Antibody Fv variants against a cupin type-2 domain-containing protein

The target was a cupin type-2 domain-containing protein: MRVTRISQAEPFSPVGHEGVGPVRLQGGALTPTSDFTVALSHYLPGAEAQLAPQEAETVYVVLSGELTMSSEGTDEVLTALDSVHFTVGTLRTVTNTTTLPASMLVIRATS

The starting antibody, with each chain numbered sequentially, was: VH: QITLKESGPTLVKPTQTLTLTCTFSGFSLSTEGVIVSWIRQPPGKALEWLASILASDYTYYNPSLKSRLTVTKDTSKNQVVLTMTNMDPVDTATYYCARLLTIAFDYWGQGTLVTVSS VL: DIQMTQSPSSLSTSVGDRVTITCRASQDISKYLAWYQQKPGKAPKLLIYDASKLQSGVASRFSGSGSGTDFTFTISSLQPEDVATYFCQQSTATPFTFGQGTKLEIK

Predicted starting complex, target first:
């Protein structure tokens, strides 16, 4: 059993993310995992994960606020406890178009 | 310092299979958001994207050429390999490998001219 | 497939002049457009990404603007070393596509 306390979670900086503050919950160097990783991402007002392919099969679970998920001409607005699944290679964006902060879990398959 | 370099044959006969290797340094394909791609340019013509490969081995192919293309990688050697079957004189072009970071090709190899003729 | 149409196809102008090249996408590509410079016998060089962002190490005389379907690339004061062919490129959807190029010369 390996616990990550949120106060000690390590931040990281993914490429193509603006106004996004992610921290590693499980699957980083201090908490190795074999099949998936978990991150918590904070989206400031106007924050964006720019258009890019999903590197691996991924699930987002919104925890607070409102985030717009866009893929191949479809937009979906997600709020608390809403979730979305992306297969590897799916081109997507994530945006916070509101004036309030948002947060979500990022669950990603390892390769 | 980020570099990419294409290697392989410069002359191919019609119907043969072309195999090109991209050897790169200064980055890893296992790095999130890093994509290696193949692009070609016929003499005096526009660039044409051929294929891209992700760290996960997921591969995009240009639909017009998909049946002829295969891209593989060897992460331990920092190499990406393009295979293109049934070469024809119209496939004569300079072949580039390039790094795609998010939405733009920020680093390119010098390119290799591949001539397809009898 | 998203078609990228550049205008003009060639341009001849004087050192110090302002140069403007346009690129039109056949459908909305948001801000996901890049501009490249290519000199004879050389690989393309990225100048502008996200329609308007200057790549590191690129001279400030180069700029880009636009969103949606209509994009503009500008050289504020043409220098002798700017003689090249310029390409736009979209990356919103596969196949990733390039404009046919604009050949820039000094008269």
């Amino acid at each position: 059993m390996r616990v990550t306390r949120i106060s000690q979670a390590e931040p990281f900086s993914p490429v193509g993310h603006e106004g996004v503050g992610p921290v590693r919950l499980q699957g980083g160097a201090l908490t190795p995992t074999s099949d998936f990783t978990v991150a918590l991402s904070h989206y400031l007002p106007g924050a964006e994960a720019q258009l890019a392919p999903q590197e691996a099969e991924t699930v987002y679970v919104v925890l607070s606020g409102e985030l717009t998920m866009s893929s191949e001409g479809t937009d979906e607005v997600l709020t608390a406890l809403d979730s979305v699944h992306f297969t590897v290679g799916t081109l997507r964006t994530v945006t916070n178009t509101t004036t309030l902060p948002a947060s979500m879990l990022v669950i990603r398959a390892t390769s | 310092q980020i570099t990419l370099k294409e290697s392989g044959p410069t002359l191919v006969k019609p119907t043969q299979t072309l195999t090109l290797t991209c050897t790169f340094s200064g980055f890893s394909l296992s790095t999130e958001g890093v994509i290696v791609s193949w692009i070609r340019q016929p003499p005096g013509k526009a660039l044409e994207w051929l294929a891209s490969i992700l760290a996960s081995d997921y591969t995009y192919y240009n639909p017009s050429l998909k049946s002829r293309l295969t891209v593989t990688k060897d992460t331990s050697k920092n190499q990406v390999v393009l295979t293109m079957t049934n070469m024809d004189p119209v496939d004569t072009a300079t072949y580039y490998c390039a790094r795609l970071l998010t939405i733009a090709f920020d680093y390119w190899g010098q390119g290799t001219l591949v001539t397809v003729s009898s | 497939d998203i078609q990228m149409t550049q205008s003009p196809s060639s341009l001849s102008t004087s050192v110090g002049d302002r140069v403007t090249i346009t690129c039109r996408a056949s459908q909305d590509i948001s801000k996901y457009l890049a501009w490249y410079q290519q000199k004879p016998g050389k690989a393309p060089k990225l100048l502008i990404y996200d329609a308007s962002k200057l790549q590191s190490g690129v001279a400030s005389r180069f700029s880009g603007s636009g969103s949606g379907t209509d994009f503009t690339f500008t050289i504020s004061s043409l220098q002798p070393e700017d003689v090249a062919t310029y390409f736009c490129q979209q990356s919103t959807a596969t196949p990733f596509t390039f404009g046919q190029g604009t050949k820039l010369e000094i008269k």

All structures and binding outcomes were computed from modelled interfaces, not measured.

1. The first candidate changed heavy-chain tyrosine 60 to lysine. The tyrosine lay against target Pro53 and Gly89 and hydrogen-bonded to the Gly89 backbone. Affinity was estimated to be far lower than that of the parent sequence (the best design so far), which was kept. No reliable pose emerged, but a flexible, charged side chain probably could not replace the ring and its hydroxyl.

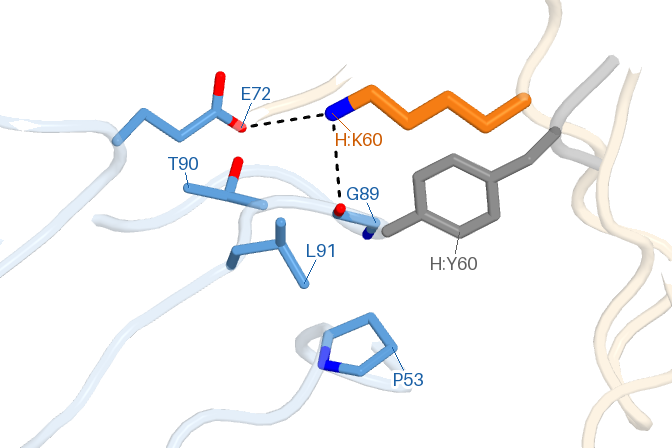
Heavy-chain tyrosine 60 (gray) to lysine (orange), with target residues including Pro53 and Gly89 in blue. The close-ups each come from a single predicted structure, whose polar contacts are dashed; the text counts only contacts that most of the models share.

2. This candidate combined heavy-chain leucine 100 to tryptophan and threonine 102 to arginine with light-chain serine 91 to glycine and alanine 93 to isoleucine. None of these CDR3 residues had more than grazed the target. Together, the mutations improved predicted binding, and the candidate became the parent sequence. Heavy-chain Trp100 now met target Leu91, heavy-chain Arg102 met target Gln50, and light-chain Ile93 met target Glu72. The larger side chains plausibly filled gaps, outweighing contacts lost at target Glu55 and Pro53, though no mutation was tested alone.

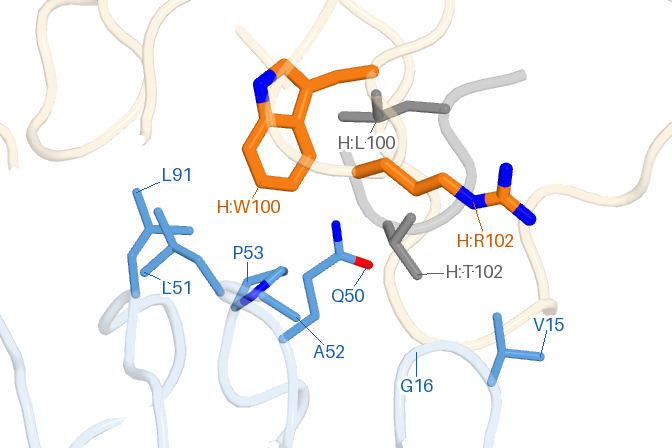
Heavy-chain threonine 102 to arginine and leucine 100 to tryptophan, with target Gln50 and Leu91.

3. Heavy-chain glycine 33 went to phenylalanine and serine 56 to asparagine. The glycine skimmed target Pro53 and Glu55, and the serine hydrogen-bonded to the Glu55 backbone. The computed verdict was unfavorable, and both were dropped. The asparagine kept that bond and the phenylalanine reached target Ala52 and Glu55, but heavy-chain Leu54 lost contact with Glu55, suggesting that the ring crowded it.

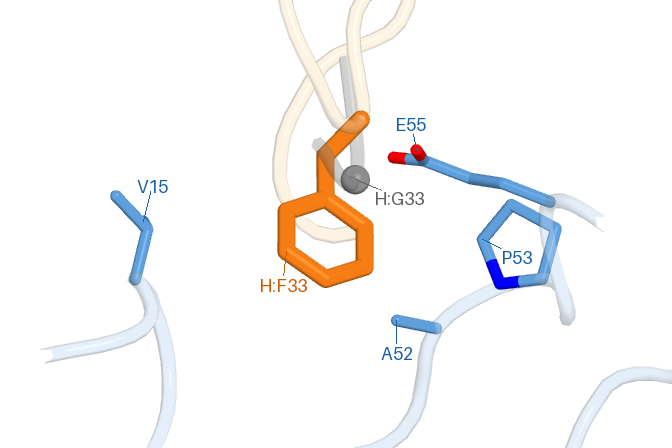
Heavy-chain glycine 33 to phenylalanine, with target Ala52, Pro53 and Glu55.

4. Heavy-chain valine 34 to lysine was paired with light-chain phenylalanine 96 to valine. The valine had brushed target Glu55, while the phenylalanine rested on target Leu91. Modelling left interface strength about the same, so the parent sequence stayed. The lysine remained peripheral and the ring's contact disappeared, perhaps offset by hydrogen bonds gained elsewhere to target Glu55 and Glu48.

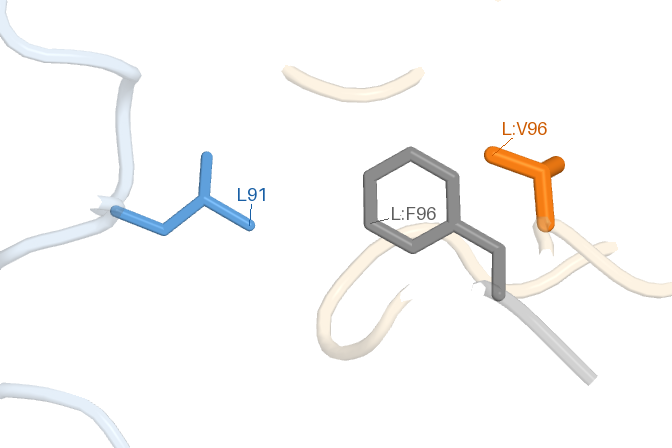
Light-chain phenylalanine 96 to valine, with target Leu91.

5. Heavy-chain isoleucine 35 to glutamate replaced a CDR1 residue that sat against target Pro53. The prediction was much looser binding, and the mutation was discarded. There was no dependable pose, though burying a charge against a nonpolar proline ring would presumably be costly.

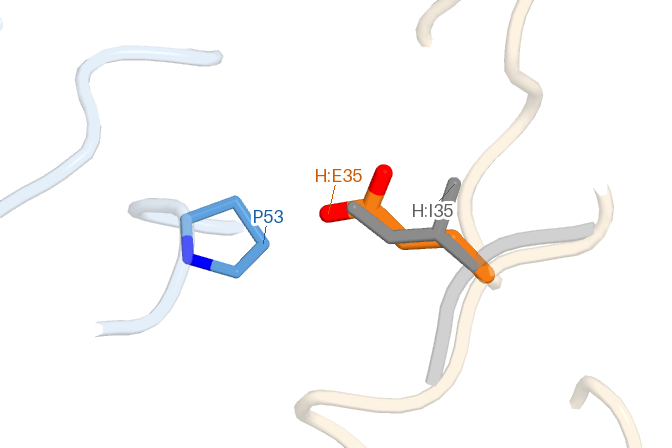
Heavy-chain isoleucine 35 to glutamate, overlaid on the parent pose beside target Pro53.

6. Heavy-chain isoleucine 35 to valine, tryptophan 100 to leucine and isoleucine 103 to glutamine accompanied light-chain threonine 92 to tyrosine. The heavy-chain residues had contacted target Pro53, Leu91 and Leu51, respectively, and the threonine grazed both leucines. The set likely left complex formation unaffected and was not adopted. The valine and leucine gave up packing, while the glutamine and tyrosine both lay against target Leu51, so the added ring may have compensated.

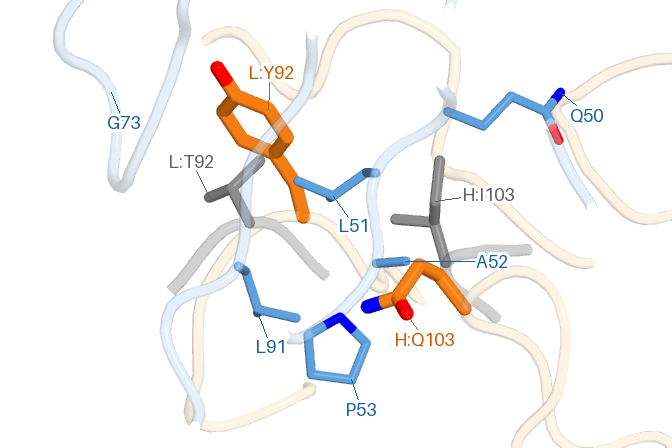
Heavy-chain isoleucine 103 to glutamine and light-chain threonine 92 to tyrosine, with target Leu51 and Leu91.

7. Heavy-chain tyrosine 58 became glutamate and light-chain tyrosine 32 became phenylalanine. The former had covered target Val88 and Gly89, the latter target Leu51 and Thr93. Estimated affinity fell far below that of the parent sequence, which was retained. The complex could not be placed with confidence. Trading a ring for a charge seemed more disruptive than removing a hydroxyl, but the two effects were not separated.

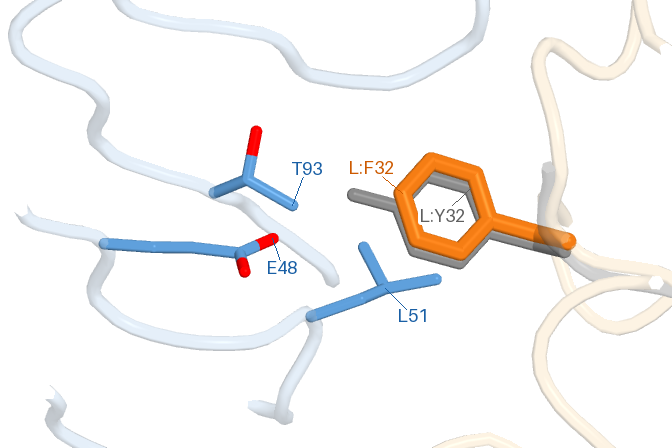
Light-chain tyrosine 32 to phenylalanine, overlaid on the parent pose with target Glu48, Leu51 and Thr93.

8. The heavy-chain mutations were glutamate 32 to valine, isoleucine 35 to valine, tyrosine 58 to arginine and isoleucine 103 to phenylalanine. The glutamate made only glancing contacts, the isoleucines touched target Pro53 and Leu51, and the tyrosine touched target Val88 and Gly89. The combination severely impaired predicted binding and was set aside. With no trustworthy pose, loss of the tyrosine ring was just one plausible cause.

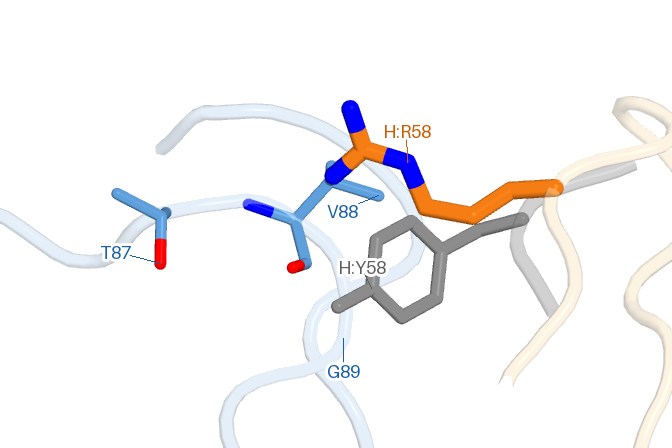
Heavy-chain tyrosine 58 to arginine, overlaid on the parent pose with target Thr87, Val88 and Gly89.

9. This candidate carried heavy-chain valine 34 to methionine, serine 56 to glycine, tyrosine 58 to glycine and tyrosine 60 to arginine. The first two residues adjoined target Glu55, and the tyrosines held the target loop at Val88 and Gly89. The modelled verdict was strongly unfavorable, and nothing was carried forward. No convincing pose was found, possibly because that loop had lost both aromatic partners.

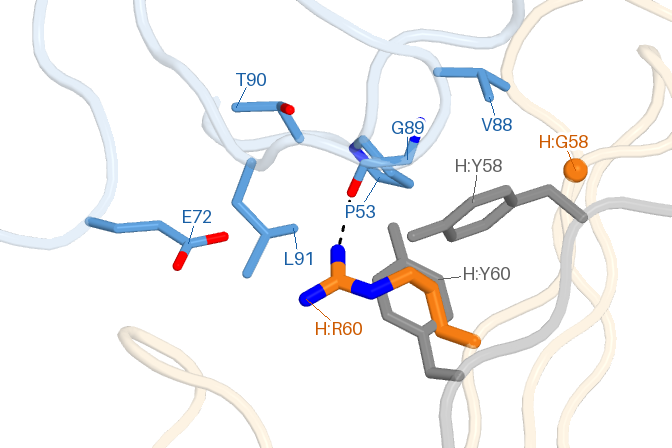
Heavy-chain tyrosine 60 to arginine and tyrosine 58 to glycine, with target Pro53, Val88 and Gly89.

10. Heavy-chain serine 56 to lysine came with heavy-chain isoleucine 103 to alanine. The serine had bonded to the backbone of target Glu55, and the isoleucine leaned on target Leu51. The model indicated a stronger interface, making this the parent sequence. The lysine reached target Ser111, while the alanine scarcely met Leu51. Hydrogen bonds appeared from heavy-chain Gly33 and Arg102 and light-chain Tyr32 to target Glu55, Gln50 and Glu48, respectively, suggesting that the loops had settled more favorably.

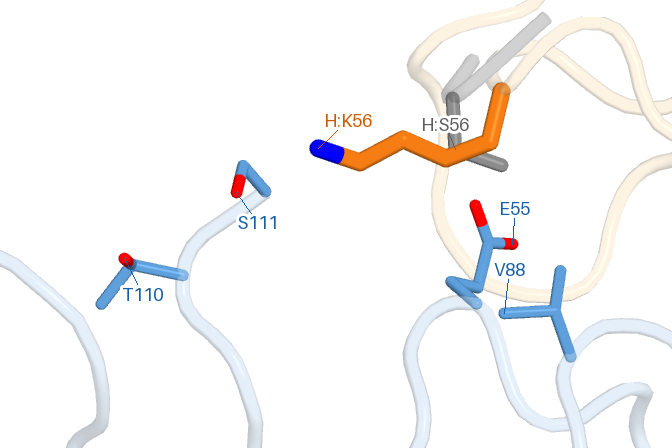
Heavy-chain serine 56 to lysine, with target Glu55 and Ser111.

11. Heavy-chain leucine 54 to histidine, tryptophan 100 to methionine and alanine 103 to arginine joined light-chain isoleucine 93 to histidine. Between them, the heavy-chain residues had touched target Leu51, Pro53, Glu55 and Leu91, and the isoleucine touched target Glu72. Far looser binding was predicted, so the parent sequence stood. The pose was uncertain, but the added polar groups may have suited this largely nonpolar patch poorly.

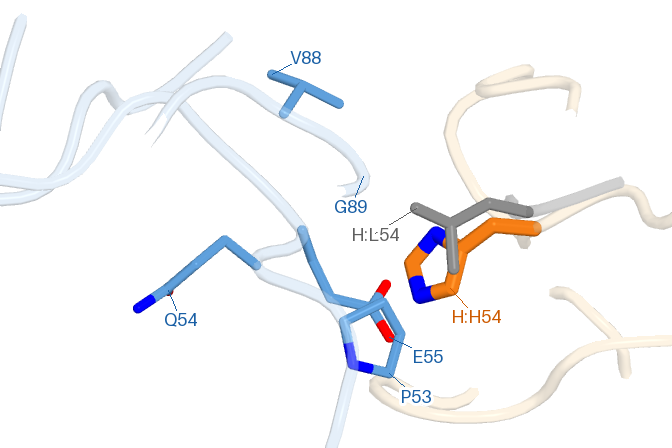
Heavy-chain leucine 54 to histidine, overlaid on the parent pose with target Pro53 and Glu55.

12. Heavy-chain lysine 56 to serine reverted the residue lying against target Ser111. In the model, this likely favored complex formation, and the candidate became the parent sequence. The serine only brushed target Glu55 and Val88. Heavy-chain Glu32 gained a hydrogen bond to the backbone of target Val15 as heavy-chain Gly33 lost its bond to Glu55, an exchange that did not clearly explain the gain. The reversion did point to heavy-chain Ala103 as the useful mutation in candidate 10.

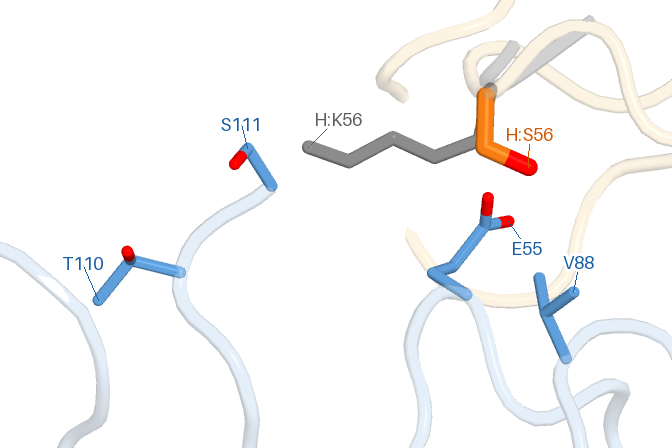
Heavy-chain lysine 56 to serine, with target Glu55, Val88 and Ser111.

13. The heavy-chain mutations were glutamate 32 to serine, isoleucine 35 to phenylalanine, tryptophan 100 to isoleucine and arginine 102 to leucine. The glutamate and arginine had hydrogen-bonded to target Val15 and Gln50, the isoleucine touched target Pro53, and the tryptophan spanned target Leu51, Ala52, Pro53 and Leu91. Affinity was estimated to be far lower, and the parent sequence was kept. The phenylalanine still met Pro53 and the leucine found target Gly16, but both hydrogen bonds and the tryptophan's packing vanished. Those losses probably outweighed gains such as a salt bridge between light-chain Lys53 and target Glu18.

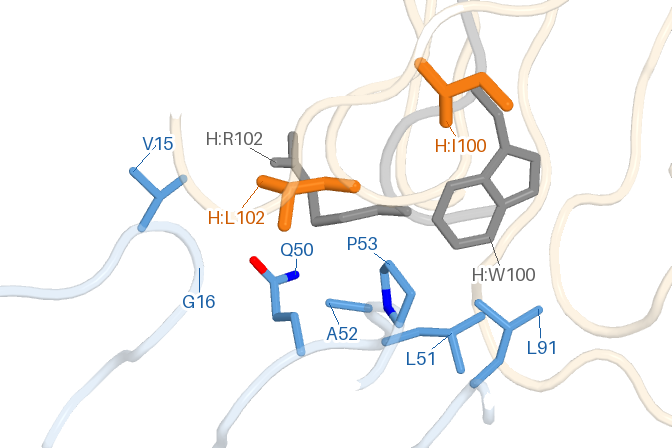
Heavy-chain tryptophan 100 to isoleucine and arginine 102 to leucine, with target Gly16, Gln50, Pro53 and Leu91.

14. This candidate took heavy-chain glutamate 32 to valine, glycine 33 to tyrosine, leucine 54 to lysine and tyrosine 58 to asparagine. The glutamate had bonded to target Val15, the glycine and leucine bordered target Pro53, and the tyrosine covered target Val88 and Gly89. The mutations greatly impaired computed binding and were dropped. No clear pose resulted, leaving crowding, buried charge and lost aromatic packing as possible explanations.

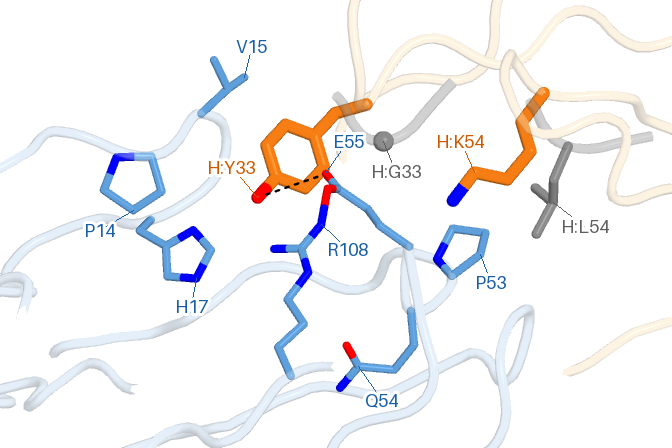
Heavy-chain leucine 54 to lysine and glycine 33 to tyrosine, with target Val15, Pro53 and Glu55.

15. Light-chain tyrosine 32 to valine replaced a CDR1 ring resting on target Leu51. The predicted verdict was unfavorable, and the tyrosine was retained. Valine hardly reached Leu51 and was probably too short to cover it. Heavy-chain Glu32 also traded its bond to target Val15 for a salt bridge with target Arg108.

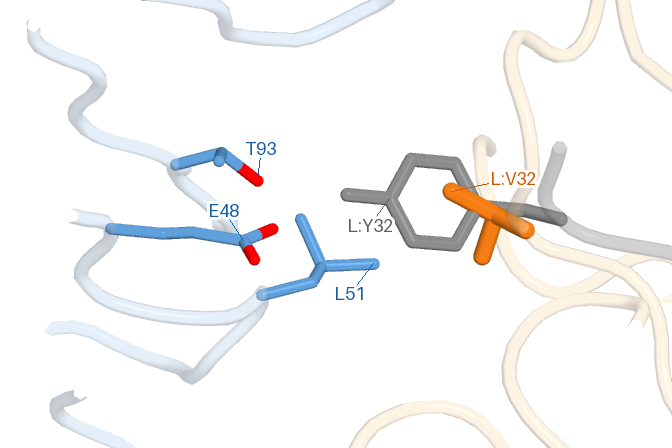
Light-chain tyrosine 32 to valine, with target Glu48, Leu51 and Thr93.

Candidate 12 was the best overall and was predicted to bind far better than the starting antibody. It carried heavy-chain Trp100, Arg102 and Ala103 with light-chain Gly91 and Ile93: VH: QITLKESGPTLVKPTQTLTLTCTFSGFSLSTEGVIVSWIRQPPGKALEWLASILASDYTYYNPSLKSRLTVTKDTSKNQVVLTMTNMDPVDTATYYCARWLRAAFDYWGQGTLVTVSS VL: DIQMTQSPSSLSTSVGDRVTITCRASQDISKYLAWYQQKPGKAPKLLIYDASKLQSGVASRFSGSGSGTDFTFTISSLQPEDVATYFCQQGTITPFTFGQGTKLEIK

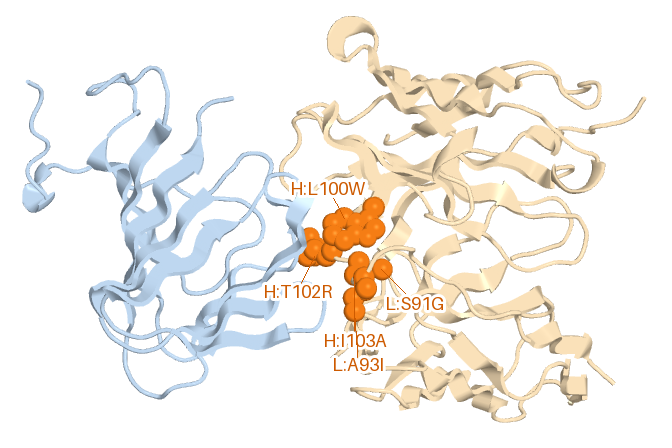
The final complex, with the target pale blue, the antibody pale orange and side chains differing from the start as orange spheres.

The predictions favored nonpolar and aromatic cover over target Leu51, Pro53 and Leu91, supplied by heavy-chain Ile35, Leu54 and Trp100 and light-chain Tyr32. They also favored heavy-chain Tyr58 and Tyr60 against the target loop at Val88 and Gly89. Around this core, the best model used heavy-chain Glu32 and Arg102 for hydrogen bonds to target Val15 and Gln50, and light-chain Lys31 for a salt bridge with target Glu48. Small residues were preferred at heavy-chain positions 56 (serine) and 103 (alanine).

Single mutations argued against glutamate at heavy-chain position 35, lysine at heavy-chain position 60 and a short side chain at light-chain position 32. Support for heavy-chain Leu54, Tyr58 and Trp100 came only from combined mutations, and one candidate lost Trp100 without a predicted penalty. Overall, the predictions most consistently disfavored putting charged residues in place of those packed against target Pro53, Val88 and Gly89.